# Minibinder design against a bacterial DUF4258 domain-containing protein

Target sequence: MDKNYGNVIWTNHVLQRLTERHISQADSWATWRNPDNSRYAASRSAWVYYRTIGGKKFEVVAKKNKQGQWVILSVWCKPVFKNKSKQSKSNSFWKLILNQLFW

Starting binder: SMTLQEQLEASFNADDALYIAQEAFEAAVDDDGEAARRVRRRLEQIERAILPEIHRLLDLLEDEQQ

The two are predicted to dock like this:
């Protein structure tokens, strides 16, 4: 994992989580660079970028630092399910979230 | 006493736990009633406490690097 991949800064925390959660750095960068949707999250003082790539929905949180450089603060990824149920199967949903946090 | 890097990692871990809690709540609750909005506001309050600390620590650690 490259701390300066794509001319943005990746914190050690994010790089570690990308490895632990098996999330592609390239897909995370693509989500920040060319998102499907974005919003400013006032509660985070940061931008949130969304993109679906290869059947997975990426969520990337990023902010500019004092030097005007973009810093990737958080990356999450979950599979996209075809049915419209807001409630995924309980164990399947929690397993996916735990895989994002734990090995 | 904790170093700046240790404080940052603790703050990131807290933010991770908050994300899980928010996702679990939204998976279990499918309404926009008063009780649900109240829980969402409290989770947002916690987020507003954590994220500025992460920003402050990142700025301080950046200043230590030349």
């Amino acid at each position: 994992m490259d701390k300066n991949y794509g001319n943005v800064i990746w914190t050690n925390h994010v790089l570690q989580r990308l490895t632990e959660r098996h999330i592609s750095q390239a897909d995370s960068w693509a989500t920040w660079r060319n998102p499907d949707n974005s919003r400013y999250a006032a509660s985070r003082s940061a931008w949130v970028y969304y993109r679906t790539i290869g059947g997975k929905k990426f969520e990337v949180v990023a902010k500019k630092n004092k030097q005007g450089q973009w810093v990737i603060l958080s990356v999450w990824c979950k599979p996209v399910f075809k049915n419209k149920s807001k409630q995924s199967k309980s164990n399947s949903f929690w397993k996916l979230i735990l895989n994002q946090l734990f090995w | 006493s904790m170093t700046l890097q240790e404080q940052l990692e603790a703050s990131f871990n807290a933010d991770d736990a908050l994300y899980i809690a928010q996702e679990a709540f939204e998976a279990a609750v499918d309404d926009d009633g008063e009780a649900a909005r109240r829980v969402r506001r409290r989770l947002e309050q916690i987020e507003r406490a954590i994220l500025p600390e992460i920003h402050r620590l990142l700025d301080l650690l950046e200043d230590e690097q030349q």

All structures here are modeled, and every outcome is a prediction from the modeled interface, not a measurement.

## Step 1: p.Asp16Asn + p.Glu47Asp

Q: What do these replacements, one in each binder helix, do?

A: Predicted affinity falls, and the starting design remains the incumbent. Asp16 forms salt bridges with target Arg17 and Arg21, and Glu47 with target Arg44. The variant cannot be placed reliably, but removing one charge and shortening the other side chain could weaken both links.

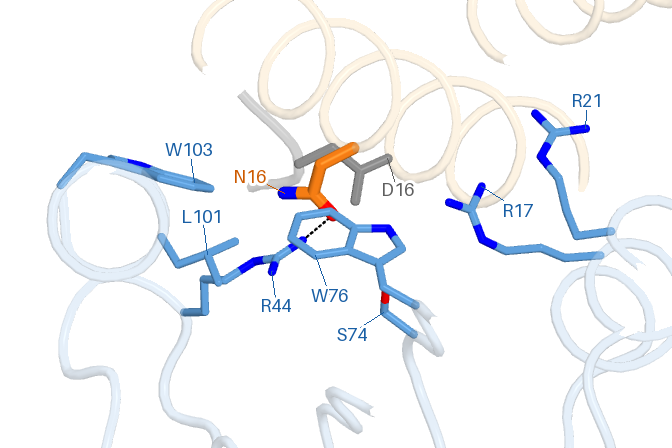
p.Asp16Asn near target Arg17, Arg21 and Trp76, with the old side chain gray, the new one orange and target residues blue. Here and below, any dashes link polar atoms that lie close in one sampled model; only those that persist from model to model count as bonds in the text.

## Step 2: p.Gln22Arg

Q: How does arginine fare here in helix 1?

A: It brings a predicted gain and is carried forward. Gln22 only grazes target Arg44, and Arg22 has no lasting contact. Binder Val29 newly rests against target Trp94, so the benefit may be indirect.

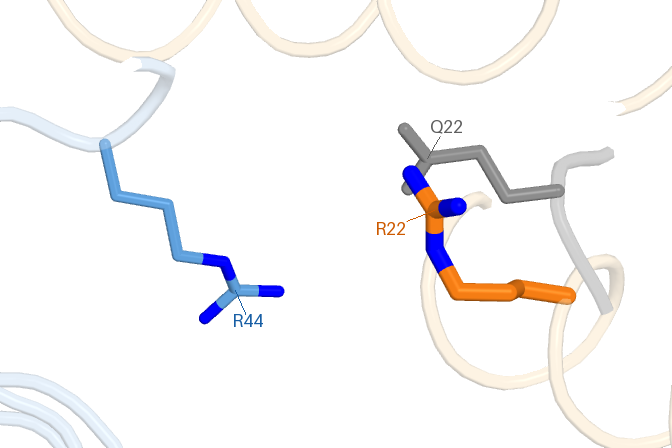
p.Gln22Arg beside target Arg44.

## Step 3: p.Phe12Leu + p.Glu47Lys

Q: What follows from a smaller residue in helix 1 and a reversed charge in helix 2?

A: A large predicted loss follows, and the incumbent stays. Phe12 lies against target His13, while Glu47 engages target Ser43 and Arg44. No dependable binding arrangement emerges for the variant. Lysine might repel Arg44, though the two effects are not separated.

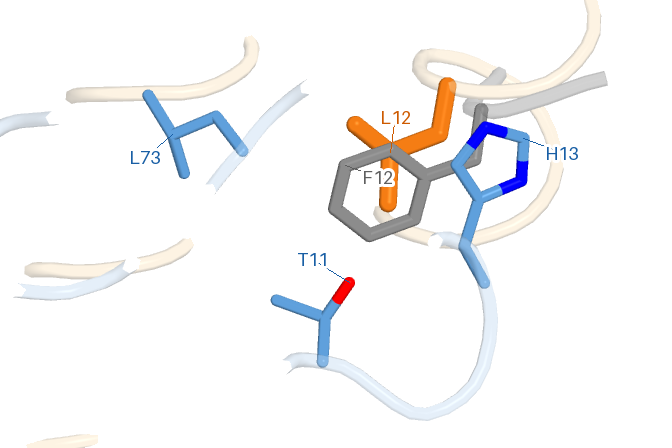
p.Phe12Leu with target Thr11, His13 and Leu73.

## Step 4: p.Tyr19Arg + p.Leu51Trp

Q: How do arginine in helix 1 and tryptophan in helix 2 perform together?

A: Predicted affinity rises sharply, making this the incumbent. Like tyrosine, Arg19 leans on target Trp76, but it turns a simple contact with target Glu59 into a salt bridge, despite the like charge of target Arg44 nearby. Trp51 keeps leucine's contact with Arg44 and also reaches target Leu73. Binder Asp59 gains a salt bridge to target Lys63. Both charge pairing and broader packing may contribute.

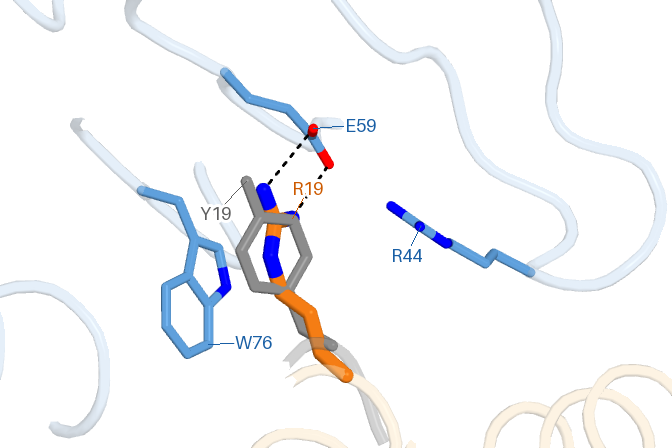
p.Tyr19Arg among target Arg44, Glu59 and Trp76.

## Step 5: p.Val39Met + p.Arg42His

Q: What happens with this pair early in helix 2?

A: Predicted affinity is essentially unchanged, and neither is kept. Val39 touches target Leu98 and Phe102, and Arg42 touches Phe102. Neither newcomer holds a contact, suggesting that these interactions contribute little.

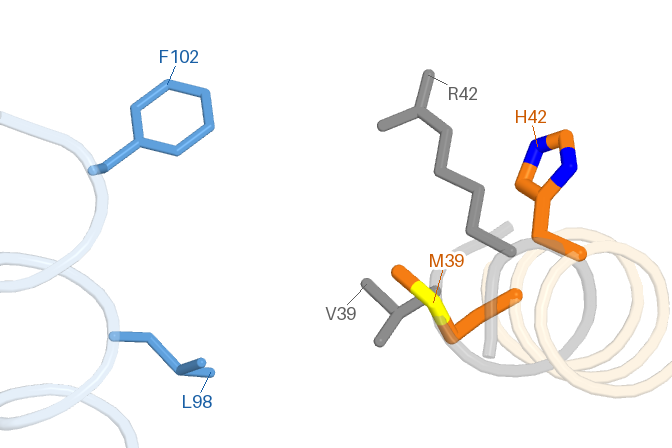
p.Val39Met + p.Arg42His near target Leu98 and Phe102.

## Step 6: p.Gln5Tyr + p.Glu23Trp

Q: How does helix 1 take two more aromatic rings?

A: The pair is computed to be unfavorable and is dropped. Position 5 merely brushes target Asn12 either way. Trp23 trades glutamate's salt bridge with target Lys78 for packing against target Trp76, Phe93 and Ile97. The binder shifts, with Phe25, Ala28 and Val29 losing hydrophobic contacts as Ile20 and Ala24 gain some. The new packing apparently fails to compensate.

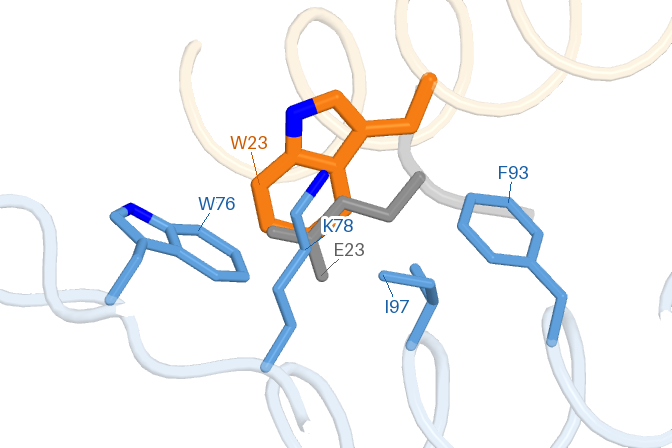
p.Glu23Trp with target Trp76, Lys78, Phe93 and Ile97.

## Step 7: p.Asp30Pro

Q: What does proline do in the loop between the helices?

A: The prediction hardly moves, so the incumbent stands. Asp30 only skims target Gln87 and Asn91, and Pro30 has no regular partner, so there is probably little to lose.

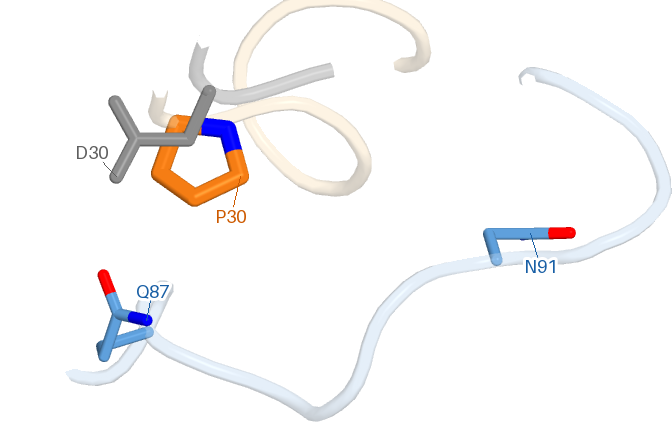
p.Asp30Pro near target Gln87 and Asn91.

## Step 8: p.Glu9Asn + p.Phe12Leu

Q: What comes of two smaller side chains in helix 1?

A: The result is a predicted gain and a new incumbent. Asn9 gives up glutamate's hydrogen bond to the backbone of target His13. Leu12 still touches His13 but exchanges target Leu73 for Thr11. Binder Asn13 and Asp16 now hydrogen-bond to His13, and Trp51 reaches target Val61, although binder Asp59 loses its salt bridge. Less bulk may let the helix settle better. Since Leu12 is tolerated here, Lys47 becomes the likelier cause of the loss in step 3.

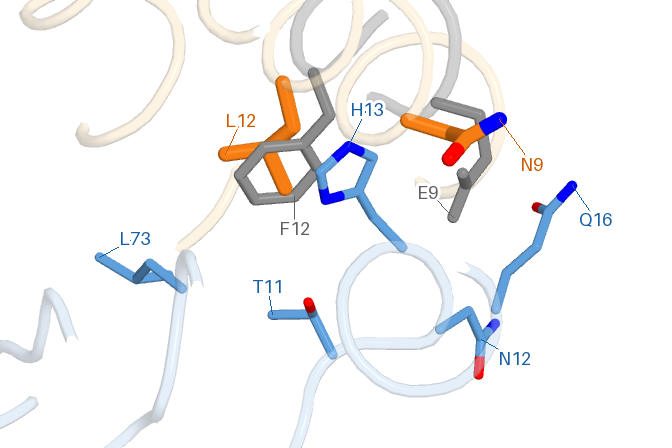
p.Glu9Asn + p.Phe12Leu around target Thr11, His13 and Leu73.

## Step 9: p.Ala36Met + p.Arg42Met

Q: What do two methionines in helix 2 change?

A: Predicted binding stays level, and both are set aside. Ala36 grazes target Leu98, and the incumbent's Arg42 rests on target Trp103. Neither methionine finds a stable partner, so their hydrophobic surface seems to go unused.

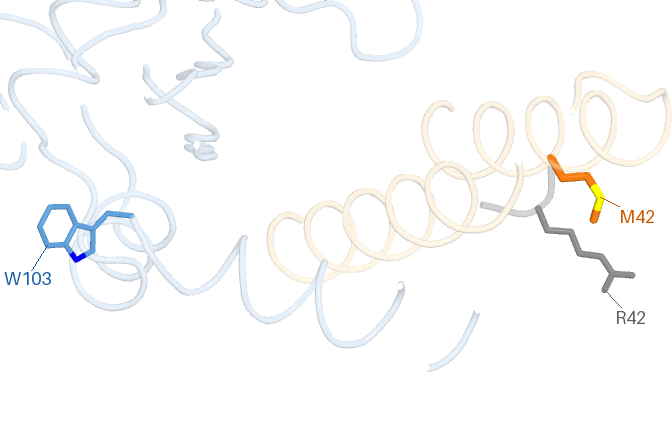
p.Arg42Met beside target Trp103.

## Step 10: p.Glu23His

Q: How does histidine compare with glutamate in helix 1?

A: Predicted affinity falls, so Glu23 stays. The salt bridge to target Lys78 disappears with nothing in its place, and binder Arg38 stops packing against target Trp103. Together with step 6, this suggests that position 23 needs its negative charge.

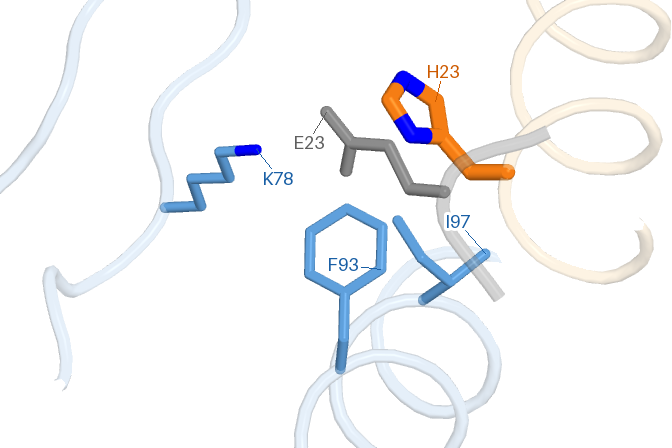
p.Glu23His with target Lys78, Phe93 and Ile97.

## Step 11: p.Ala27Glu + p.Arg42Met

Q: What is the effect of an acid late in helix 1 and methionine in helix 2?

A: The pair is computed to be neutral and is not retained. Position 27 remains at the fringe of target Gln87 and Ser88, while Met42 forfeits arginine's contact with target Trp103. Both sites appear permissive.

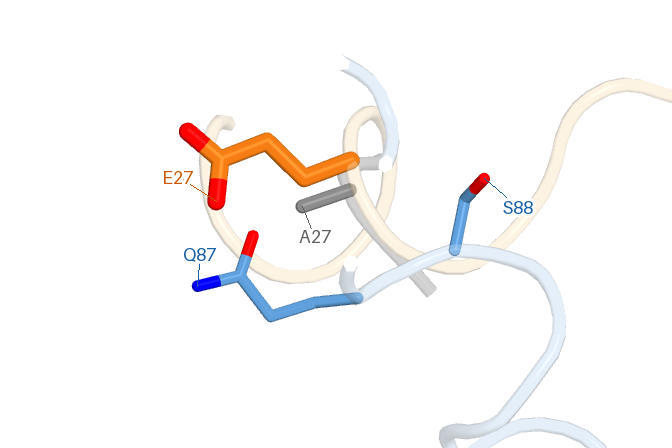
p.Ala27Glu near target Gln87 and Ser88.

## Step 12: p.Asn9Gln + p.Trp51Asp

Q: How do a longer amide in helix 1 and an acid in helix 2 fare?

A: Predicted affinity falls steeply, and the incumbent holds. Asn9 scarcely meets target His13, whereas Trp51 covers target Arg44, Val61 and Leu73. The variant's placement is uncertain, but a small charged residue plausibly suits that largely hydrophobic patch poorly.

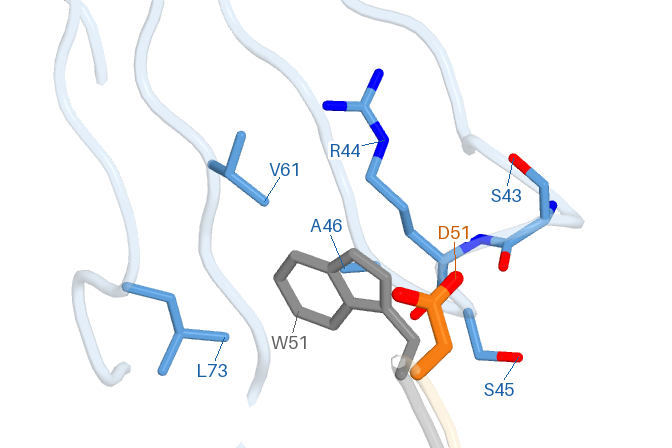
p.Trp51Asp laid onto the incumbent's pose, with target Arg44, Val61 and Leu73.

## Step 13: p.Arg38Thr

Q: What does a short polar residue do here in helix 2?

A: There is no clear predicted change, and Arg38 remains. Arginine lies against target Trp103 and hydrogen-bonds to its backbone, while threonine touches target Phe102 instead. The hydrogen bond seems dispensable.

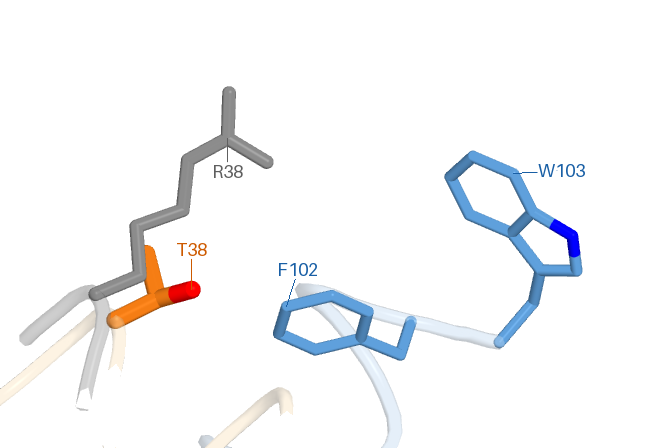
p.Arg38Thr with target Phe102 and Trp103.

## Step 14: p.Glu62Asp + p.Gln66Glu

Q: What results from these replacements late in helix 2 and in the binder's tail?

A: They give a predicted loss and are discarded. Glu62 lies along target Asn65, Lys66 and Gln67, hydrogen-bonding to the backbone of the last two. Asp62 touches only Asn65, probably because it is shorter. Position 66 also loses its faint contact with target Gln67.

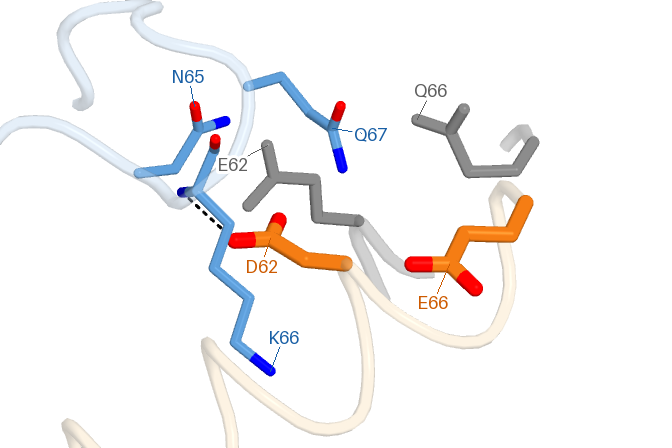
p.Glu62Asp + p.Gln66Glu beside target Asn65, Lys66 and Gln67.

## Step 15: p.Leu58Phe + p.Gln66Leu

Q: What about a ring in helix 2 and leucine in the tail?

A: This is computed to be strongly unfavorable, leaving the incumbent in place. Leu58 sits against target Lys63 and Leu73; Phe58 keeps Lys63 but swaps Leu73 for target Thr11 and Val71. Leu66, like glutamine, only brushes target Gln67. Binder Glu62 loses its hold on target Lys66, and binder Arg22 approaches the like-charged target Arg44. The ring may disturb the fit despite some new polar contacts, though it is not tested alone.

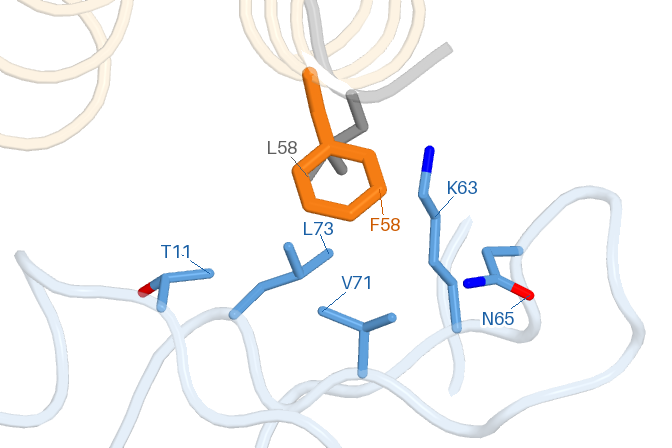
p.Leu58Phe among target Thr11, Lys63, Val71 and Leu73.

## Step 16: p.Trp51Leu

Q: What happens when this helix 2 position returns to leucine?

A: The predicted loss is large, so Trp51 stays. Leucine touches target Arg44 but misses Val61 and Leu73, and binder Glu47 loses contact with target Ser43. This single replacement suggests that tryptophan's breadth matters and supplies at least part of the gain in step 4.

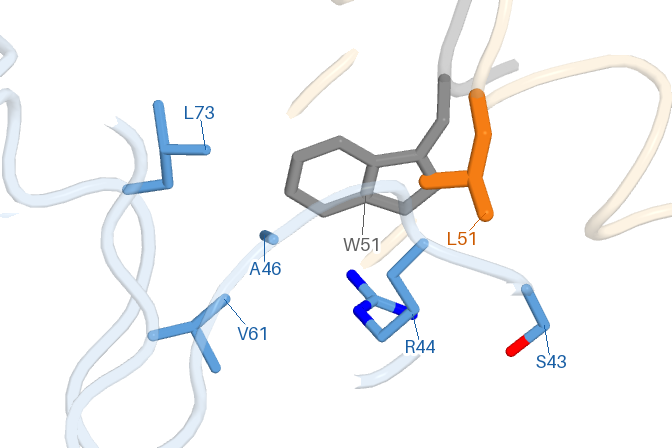
p.Trp51Leu with target Ser43, Arg44, Val61 and Leu73.

## The final design

The best design comes from step 8 and carries p.Glu9Asn + p.Phe12Leu + p.Tyr19Arg + p.Gln22Arg + p.Leu51Trp. Its interface is modeled with confidence, and its predicted affinity is far above that of the start.

Final binder: SMTLQEQLNASLNADDALRIAREAFEAAVDDDGEAARRVRRRLEQIERAIWPEIHRLLDLLEDEQQ

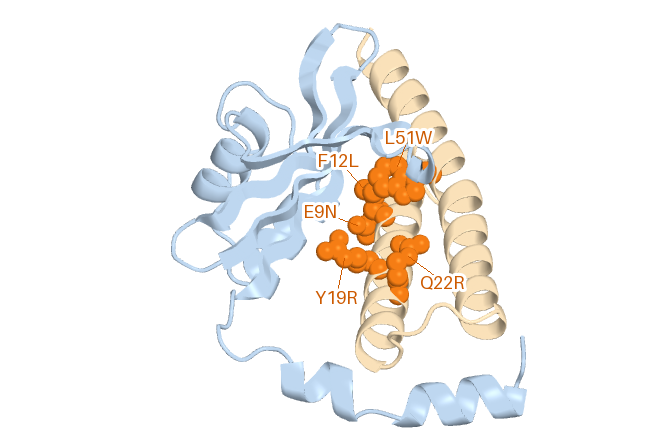
The final complex, with the target pale blue, the binder pale orange and side chains that differ from the start as orange spheres.

## What this target wants

The predictions most clearly favor a broad aromatic residue at binder position 51, spanning target Arg44, Val61 and Leu73, and an acid at 23 facing target Lys78.

Evidence from paired replacements also favors Asp16 against target Arg17 and Arg21, Glu47 against target Ser43 and Arg44, and Arg19 against target Glu59 and Trp76. It supports Leu58 on target Leu73, a full-length Glu62 reaching the loop at target Lys66, and modest side chains at 9 and 12 near target His13. Arg22 is favored without an evident contact.

Binder positions 27, 30, 36, 38, 39 and 42 tolerate the replacements tried without predicted benefit. The predictions argue against shrinking Trp51, enlarging Leu58, and removing, shortening or reversing the acids that face the target's basic residues.